# Reading an antibody interface with a halobacterial output domain

The starting design is an antibody Fv that sits with both its heavy chain (HC) and light chain (LC) against the target, a halobacterial output domain-containing protein from Archaea. Every structure here is computed, and every verdict on binding is drawn from those predictions without any measurement.

Target: MSQHQDNELEKTPGYTTETELVRRYDRPVKVSDAVTSTVTEAIDQWSELSTSPPLWEFVDADKLDGLFKTKANDDSTFRPSVEFNFQGCRVVVLYGPSIRVIIDRYP

Starting design: VH: QVQLQQPGAELVKPGASVRLSCKASGYDFLSYNIYWVRQRPGQGLQSIGGIQPFTEIINFNERFKTKATLTVDKSSSIAYLQLNSLTSEDSAVYYCTRGIYEDPGIYFDYWGQGTLVTVSA VL: DIQMTQTTSSLSASLGDRVTISCRASQDIRNYLNWYQQKPDGTVKLLIYYTSNLHSGVSSRFSGSGSGTDYSLTIKNLEQEDIATYFCQQSVTTLATFGGGTKLEIK

A model of the two together, with the target as the first chain:
């Protein structure tokens, strides 16, 4: 197998289309940091987004981290998720083997 | 197994408020969004809004922002929809449903049986 | 808002027939299209998600297809239990929009 164990488990590249930006973050990672990084990238990519008002006026960072922190020790097949709107975009955070942040730009 | 239990009916007077309940069981209530959907007599389905039970993040249909309030009781695994200033136009069946986000997309995999709200003088 | 249109409000077919129910979105929904069945008693069940994925426990007589703005649900070998109203639903935005429904009757 060309896969090296370390490479497959560390960082999964995302993808970007005209309307969707997806990023994956290997655990351990603070979910609020992953969201911040992904939203920052979306602001750079899409001109209708800006740093004002700031991200954390749209979502409570501590509650977001709490949800996914609670599930870090659970081997359950269920995958907690949350969605919220940031400046007209849908932001979805999914728990899994990596943390996925999905930003959907939709007019 | 996953269940969303709703009372069968509520009879209310115009101008009053009602709080509809949705009792979840058989899964981790705090991990998944709960959505509310309205169906007026002889009509289709209309989204009201949804709530993430742990974070209490709410997403409303703009039409319902002043009509409806979404809350949860985390310890009892109950989601609530409160409807205010009721008129006969609010008479409908109100469903709760569990939202699943999977790559790709979100869908409603389990539905309550619905609560029939009748607004009558 | 994204409007979902099911132009056929009702249709009648015979046992064993194959029927196709159409659904059109007011703009591209990137295959984020689900189908639901509502029985006469009001019970609602998911049939298909993301255009063509059959939900667990749903008969393989049901299938979905489409892309862009045009989608369809096909039911093969109609059975008495298929008497229901069928709703399409877009899930590309935070709040889903449903089609008006197509009532299927079997003569």
């Amino acid at each position: 197998m060309s896969q090296h164990q370390d490479n497959e488990l560390e960082k999964t590249p995302g993808y970007t289309t005209e309307t969707e930006l997806v990023r994956r973050y290997d655990r351990p990672v603070k979910v609020s940091d992953a969201v911040t990084s992904t939203v920052t990238e979306a602001i750079d990519q899409w001109s209708e987004l800006s740093t004002s008002p700031p991200l954390w006026e749209f979502v409570d960072a501590d509650k977001l981290d709490g949800l996914f922190k609670t599930k870090a020790n659970d081997d359950s097949t269920f995958r907690p998720s949350v969605e919220f709107n940031f400046q007209g975009c849908r932001v979805v955070v999914l728990y899994g083997p990596s943390i996925r942040v999905i930003i959907d730009r939709y007019p | 197994q996953v269940q969303l239990q709703q009372p069968g009916a509520e009879l209310v007077k115009p101008g009053a408020s009602v709080r509809l309940s949705c009792k979840a069981s058989g899964y981790d209530f705090l991990s998944y969004n709960i959505y509310w959907v309205r169906q007026r007599p002889g009509q289709g389905l209309q989204s009201i809004g949804g709530i993430q039970p742990f974070t209490e993040i709410i997403n409303f249909n703009e039409r319902f922002k002043t009509k409806a309030t979404l809350t949860v009781d985390k310890s009892s695994s109950i989601a609530y929809l409160q409807l205010n200033s009721l008129t006969s136009e609010d008479s409908a069946v109100y469903y709760c449903t569990r939202g699943i986000y999977e790559d790709p997309g979100i869908y409603f995999d389990y539905w309550g049986q619905g609560t029939l709200v009748t607004v009558s003088a | 808002d994204i409007q979902m249109t099911q132009t056929t409000s009702s249709l009648s077919a015979s046992l064993g027939d194959r029927v196709t129910i159409s659904c059109r979105a007011s703009q591209d929904i990137r295959n984020y299209l689900n189908w639901y069945q509502q029985k006469p008693d009001g019970t609602v069940k998911l049939l298909i998600y993301y255009t063509s994925n059959l939900h667990s426990g749903v008969s393989s007589r049901f299938s979905g297809s489409g892309s862009g703005t045009d989608y369809s649900l096909t039911i093969k070998n109609l059975e008495q239990e298929d008497i229901a109203t069928y709703f399409c639903q877009q899930s590309v935005t935070t709040l889903a929009t449903f089609g008006g429904g197509t009532k299927l009757e079997i003569k």

Numbering runs sequentially along each chain. Binder residues carry HC or LC, and unprefixed residues belong to the target.

HC F54 and HC T55 lie against target K63 and L67, HC Y35 hydrogen-bonds to E83, and HC Y101 covers S81, V92 and L94. The light chain gathers around target Y106, while LC R30 forms a salt bridge with D104. Each trial modifies the best design so far, called the parent sequence.

## Trial 1: HC Y32F, HC Y35G, LC Y32M, LC S91Y

Problem: What happens when HC Y32F, HC Y35G and LC Y32M remove tyrosines while LC S91Y adds one?

Solution: Predicted affinity decreases. HC F32 still touches F78 but lacks the hydroxyl that bonded to the R79 backbone. HC G35 gives up the hydrogen bond to E83, and LC M32 the one to E20. LC Y91 preserves the backbone bond to R90. The lost polar contacts plausibly explain the decline, though no mutation is tested alone.

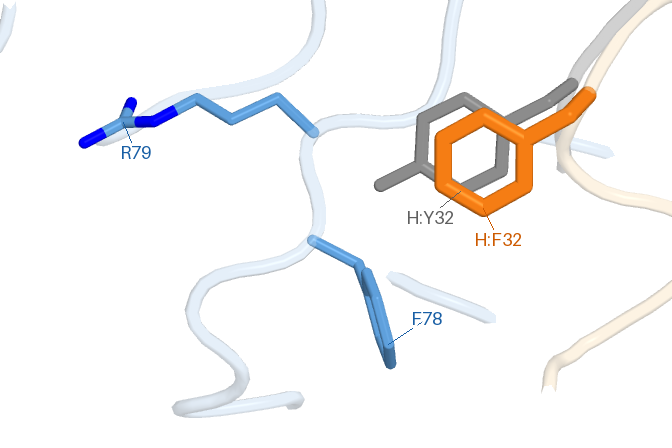
HC Y32F is shown near target F78 and R79, with the old side chain gray, the new one orange and target residues blue. The close-ups each come from a single predicted structure, whose polar contacts are dashed; only those that persist from model to model count as bonds in the text.

## Trial 2: HC F54V, HC N59D, LC D28G, LC R30Y

Problem: How does the starting design respond to HC F54V, HC N59D, LC D28G and LC R30Y?

Solution: The variant is far inferior by the score. In the parent sequence, HC F54 rests on K63, G66 and L67, HC N59 bonds to E83 and N85, LC D28 bonds through its backbone to Y106, and LC R30 holds T19 and D104. The variant cannot be placed reliably, so its contacts are unknown.

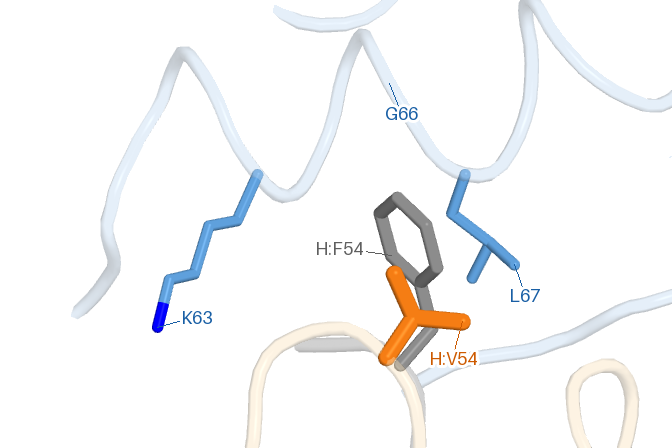
HC F54V is overlaid on the earlier pose beside target K63, G66 and L67.

## Trial 3: HC D28N, HC T55V, HC G105N, LC S91Y

Problem: What follows from combining HC D28N, HC T55V, HC G105N and LC S91Y?

Solution: Predicted affinity increases greatly, and this becomes the parent sequence. The binder shifts on the target. HC N28 trades the aspartate's salt bridge with K71 for packing against F78, which HC L30 now also reaches. HC V55 keeps K63 but leaves L67, while HC E56 and HC I57 gain contact with K63. Like the glycine before it, HC N105 makes no lasting contact, and LC Y91 retains the backbone bond to R90. The gain may come from the new seating as a whole.

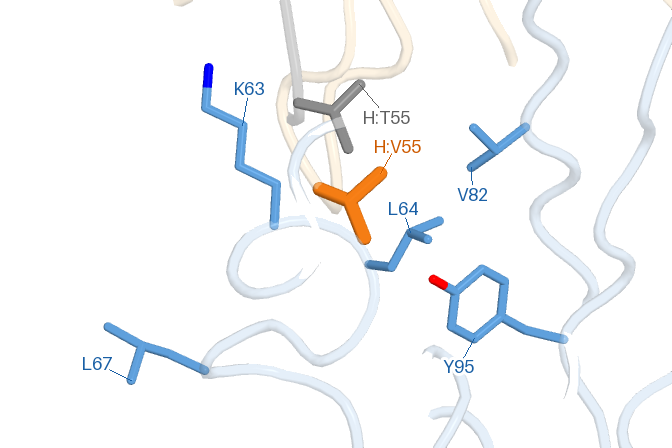
HC T55V is shown with target K63, L64, L67, V82 and Y95.

## Trial 4: LC T94K

Problem: LC T94 touches the acidic E83, so what does LC T94K do?

Solution: It is inferior by the score. The lysine forms no salt bridge with E83 and only grazes N85, while LC I2 and LC Q27 lose interactions with Y106. A nearby opposite charge probably helps only if the side chain can point toward it.

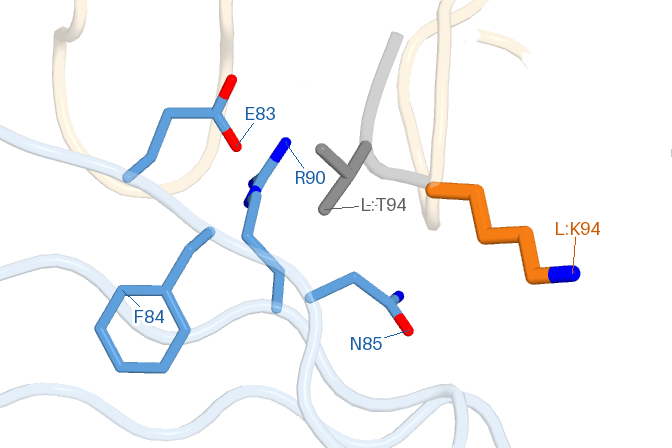
LC T94K appears beside target E83, F84, N85 and R90.

## Trial 5: HC S31L, HC F54M, LC Y32H, LC T94N

Problem: Where do HC S31L, HC F54M, LC Y32H and LC T94N take the design?

Solution: Predicted affinity is essentially unchanged, and the parent sequence stays. LC N94 leaves E83, hydrogen-bonds to N85 and touches R90. HC M54 meets L67 in place of F68, F78, P80 and Y95, and HC L31 moves from F78 to P80. LC H32, like the tyrosine in this parent, only brushes the target. Gains and losses appear to cancel.

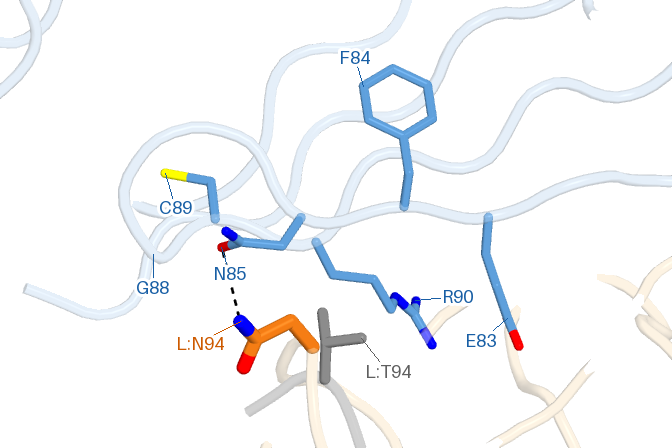
LC T94N is shown among target E83, F84, N85 and R90.

## Trial 6: LC Q27V

Problem: What comes of LC Q27V, which swaps a long polar side chain for a short nonpolar one?

Solution: Predicted affinity decreases sharply. The glutamine both lies against Y106 and hydrogen-bonds to it, whereas valine makes no stable contact. The binder shifts, and HC N28 and HC L30 lose F78. This suggests that the glutamine helps set the orientation of the whole Fv.

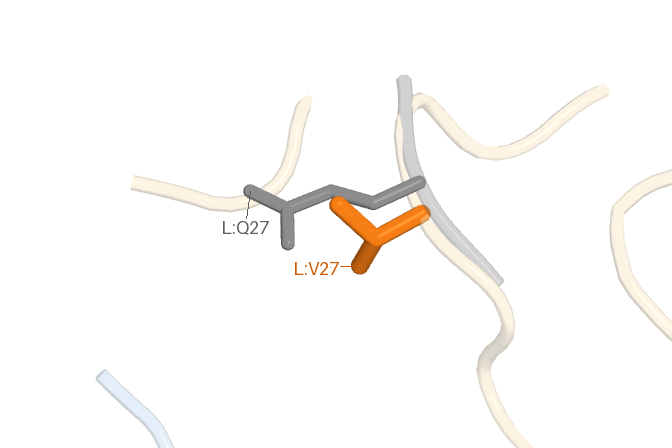
LC Q27V is shown with the old binder overlaid on the new pose.

## Trial 7: LC A96S

Problem: Does LC A96S matter, at a position with no steady hold on the target?

Solution: The serine variant is superior by the score and becomes the parent sequence. It makes no lasting target contact either, but LC Y91 now packs against E83. An indirect effect on the loop is possible, although the contacts do not reveal a mechanism.

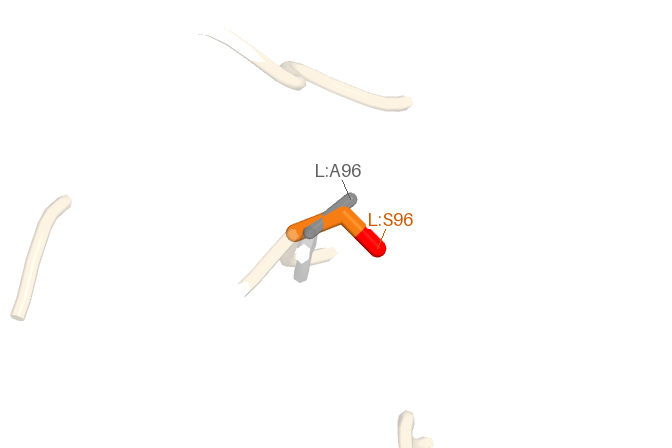
LC A96S is shown with no target residue close enough to draw.

## Trial 8: HC I106R

Problem: How does HC I106R fare near target E83 and R90?

Solution: By the score, it is far inferior. Isoleucine packs against R90, whereas arginine gains a salt bridge to E83 but brings its positive charge close to R90. Repulsion and lost packing probably outweigh the new bridge. Farther off, HC L30 and HC F54 release F78.

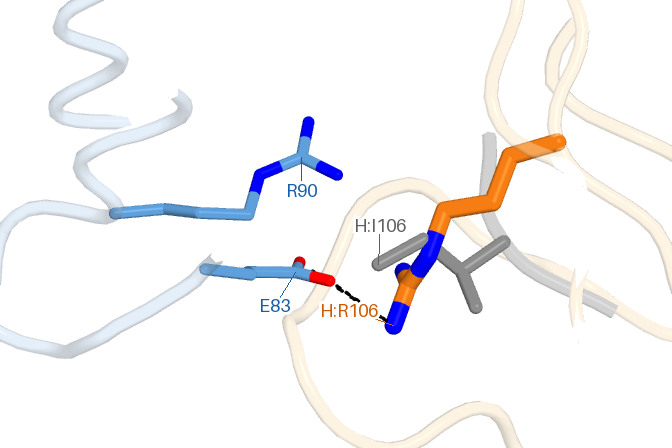
HC I106R is shown with target E83 and R90.

## Trial 9: HC N33D, HC N59D, HC I106A, LC Y91F

Problem: What is the joint effect of HC N33D, HC N59D, HC I106A and LC Y91F?

Solution: Predicted affinity decreases steeply, and no dependable pose emerges. In the parent sequence, HC N33 and HC N59 bond to the backbone at S81 and E83, HC I106 touches R90, and LC Y91 bonds to E83. Aspartate and phenylalanine side chains cannot donate hydrogen bonds, and alanine offers little packing surface, so any of these changes could contribute.

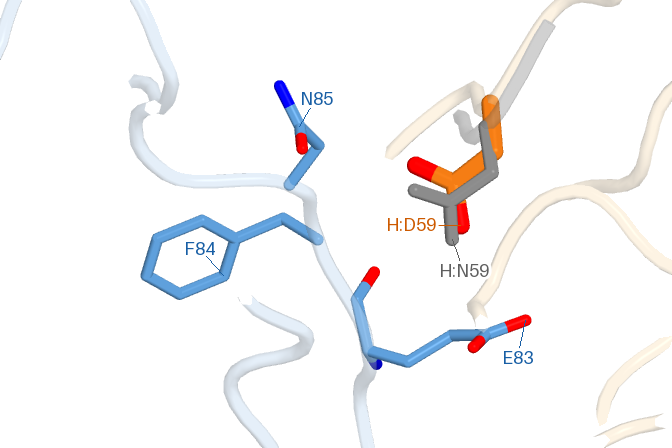
HC N59D is overlaid on the earlier pose near target E83, F84 and N85.

## Trial 10: HC N59H, HC P104Y, LC R30Y, LC Y91N

Problem: What happens when HC N59H, HC P104Y, LC R30Y and LC Y91N redistribute the aromatic rings?

Solution: The result is far inferior by the score. HC Y104 gains Y15 and I102 but drops the backbone bond to R90. HC H59 touches E83 without bonding to its backbone, LC Y30 loses the salt bridge to D104, and LC N91 leaves E83 while adding a bond to R90. The new contacts seem not to repay the polar ones lost.

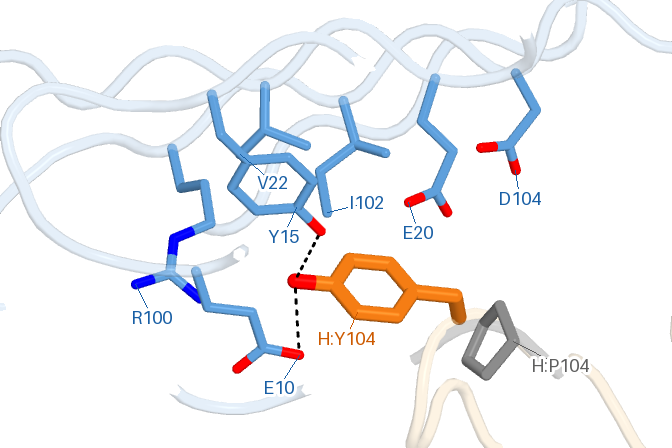
HC P104Y is shown with target residues including Y15, E20 and I102.

## Trial 11: LC Y91S

Problem: What does LC Y91S, a return to the starting residue, reveal?

Solution: Predicted affinity decreases. Serine keeps the backbone bond to R90 but loses the tyrosine's packing and hydrogen bond with E83. The binder shifts, and HC S31 and HC Y32 recover contacts from the starting design. This isolates a contribution from LC Y91 in the current parent sequence, probably through supporting the newer pose.

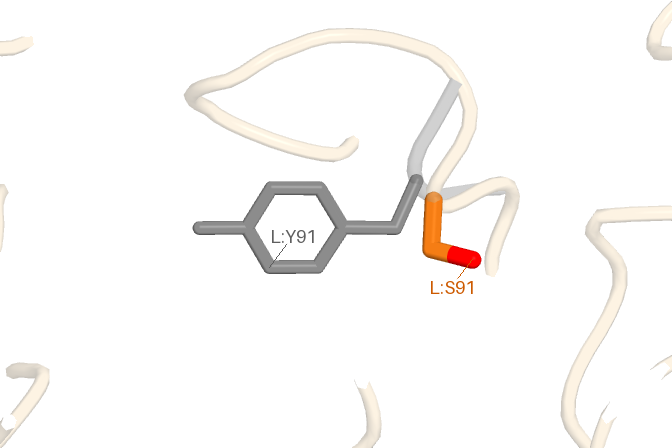
LC Y91S is shown with the old binder overlaid on the new pose.

## Trial 12: HC S31V, HC P104E, LC Y91F, LC T93R

Problem: How do HC S31V, HC P104E, LC Y91F and LC T93R act together?

Solution: A large decrease in predicted affinity follows. Salt bridges do form, from HC E104 to R100 and from LC R93 to E20, and HC V31 packs against T70 and F78. However, the binder moves, LC F91 loses its hold on E83 and R90, HC E104 lacks the proline's backbone bond to R90, and LC R93 leaves Y106. The new bridges apparently cannot offset that disruption.

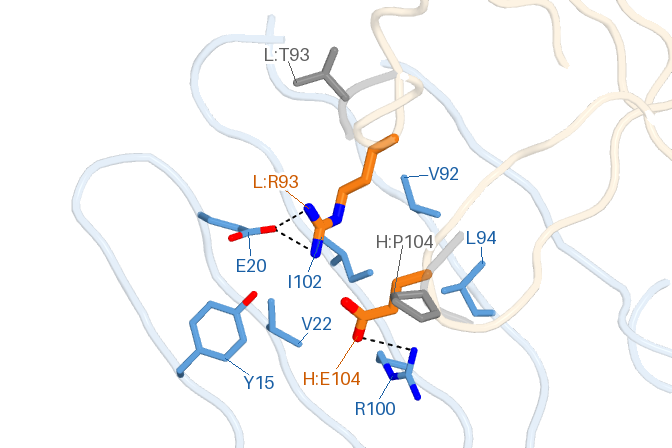
LC T93R and HC P104E are shown near target E20, R100 and I102, with the old binder overlaid on the new pose.

## Trial 13: HC N59S, HC Y101N, LC Y32E, LC Y91N

Problem: What do the smaller polar side chains of HC N59S, HC Y101N, LC Y32E and LC Y91N bring?

Solution: This variant proves far inferior by the score. In a shifted pose, HC N101 bonds to S81 but abandons the hydrophobic V92 and I102. LC E32 pairs with R90, yet puts negative charge beside D104, formerly the tyrosine's hydrogen-bond partner. HC S59 and LC N91 lose their bonds to E83. Lost contacts and repulsion may both be responsible.

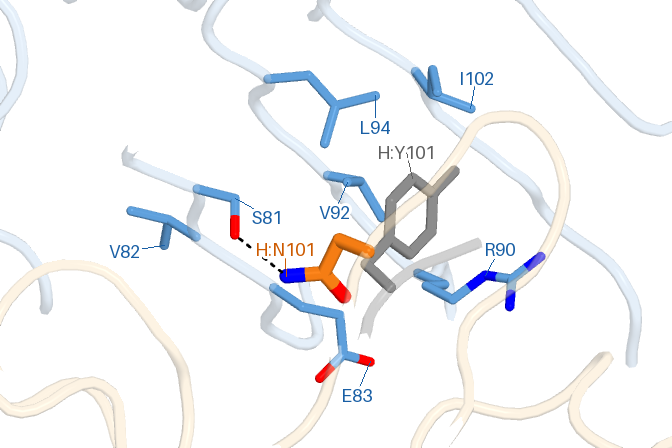
HC Y101N is shown with target residues including S81, V92, L94 and I102.

## Trial 14: HC I106L

Problem: What changes when HC I106L replaces isoleucine with its isomer?

Solution: Predicted affinity decreases. Leucine still touches R90 and adds E83, so local contacts do not explain the result. Elsewhere, HC L30 and HC F54 lose F78, and HC N33 loses its bond to S81, suggesting that the altered branching disturbs the wider fit.

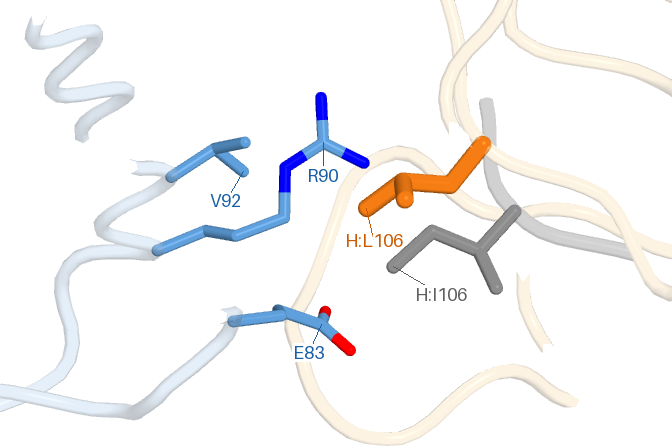
HC I106L appears beside target E83, R90 and V92.

## Trial 15: HC F54N, HC N59Q, LC R30H, LC T93A

Problem: What results from HC F54N, HC N59Q, LC R30H and LC T93A?

Solution: The combination is far inferior by the score. It alters the packing of HC F54 on F78, P80 and Y95, the bond from HC N59 to E83, the LC R30 bridge to D104 and the LC T93 contact with Y106. With no trustworthy pose for the variant, the cause cannot be narrowed down.

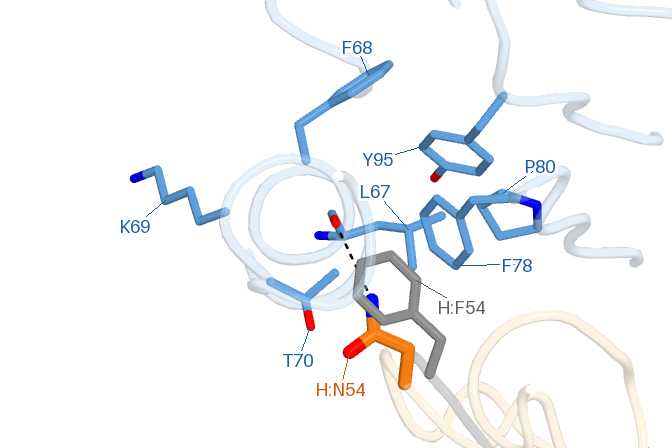
HC F54N is shown with target residues including F78, P80 and Y95.

## The final design

The best design comes from trial 7 and carries HC D28N, HC T55V, HC G105N, LC S91Y and LC A96S. It is far superior to the start by the score, and its interface is predicted with confidence.

Final design: VH: QVQLQQPGAELVKPGASVRLSCKASGYNFLSYNIYWVRQRPGQGLQSIGGIQPFVEIINFNERFKTKATLTVDKSSSIAYLQLNSLTSEDSAVYYCTRGIYEDPNIYFDYWGQGTLVTVSA VL: DIQMTQTTSSLSASLGDRVTISCRASQDIRNYLNWYQQKPDGTVKLLIYYTSNLHSGVSSRFSGSGSGTDYSLTIKNLEQEDIATYFCQQYVTTLSTFGGGTKLEIK

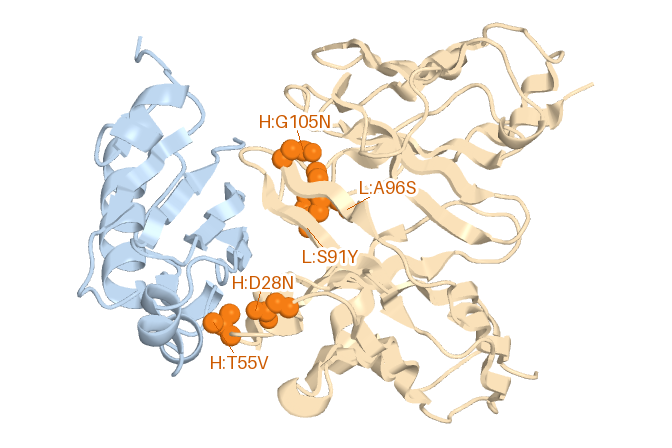
The whole complex is shown with the target pale blue, the binder pale orange and the side chains changed from the start as orange spheres.

## What this target wants from a binder

Along the target's strands, the predictions favor uncharged side chains that fit around E83 and R90. Single mutations support LC Y91, which packs and hydrogen-bonds at E83, and the beta-branched HC I106 and LC T94. Serine at LC 96 seems to help indirectly. At target Y106, the favored partner is LC Q27, long and polar enough to pack and bond.

Other preferences rest on modelled contacts and grouped mutations, so they are less certain. They include aromatic HC F54 against F78, P80 and Y95, nonpolar HC V55 and HC I57 around V82, and HC Y101 over V92, L94 and I102. HC N33, HC Y35 and HC N59 supply hydrogen bonds at S81 and E83, while LC R30 and LC Y32 complement D104.

The predictions argue against positive charge beside R90, negative charge beside D104, and giving up established hydrogen bonds for new salt bridges or packing. They also favor keeping the heavy chain seated on F78, a contact that loosens in many of the inferior variants.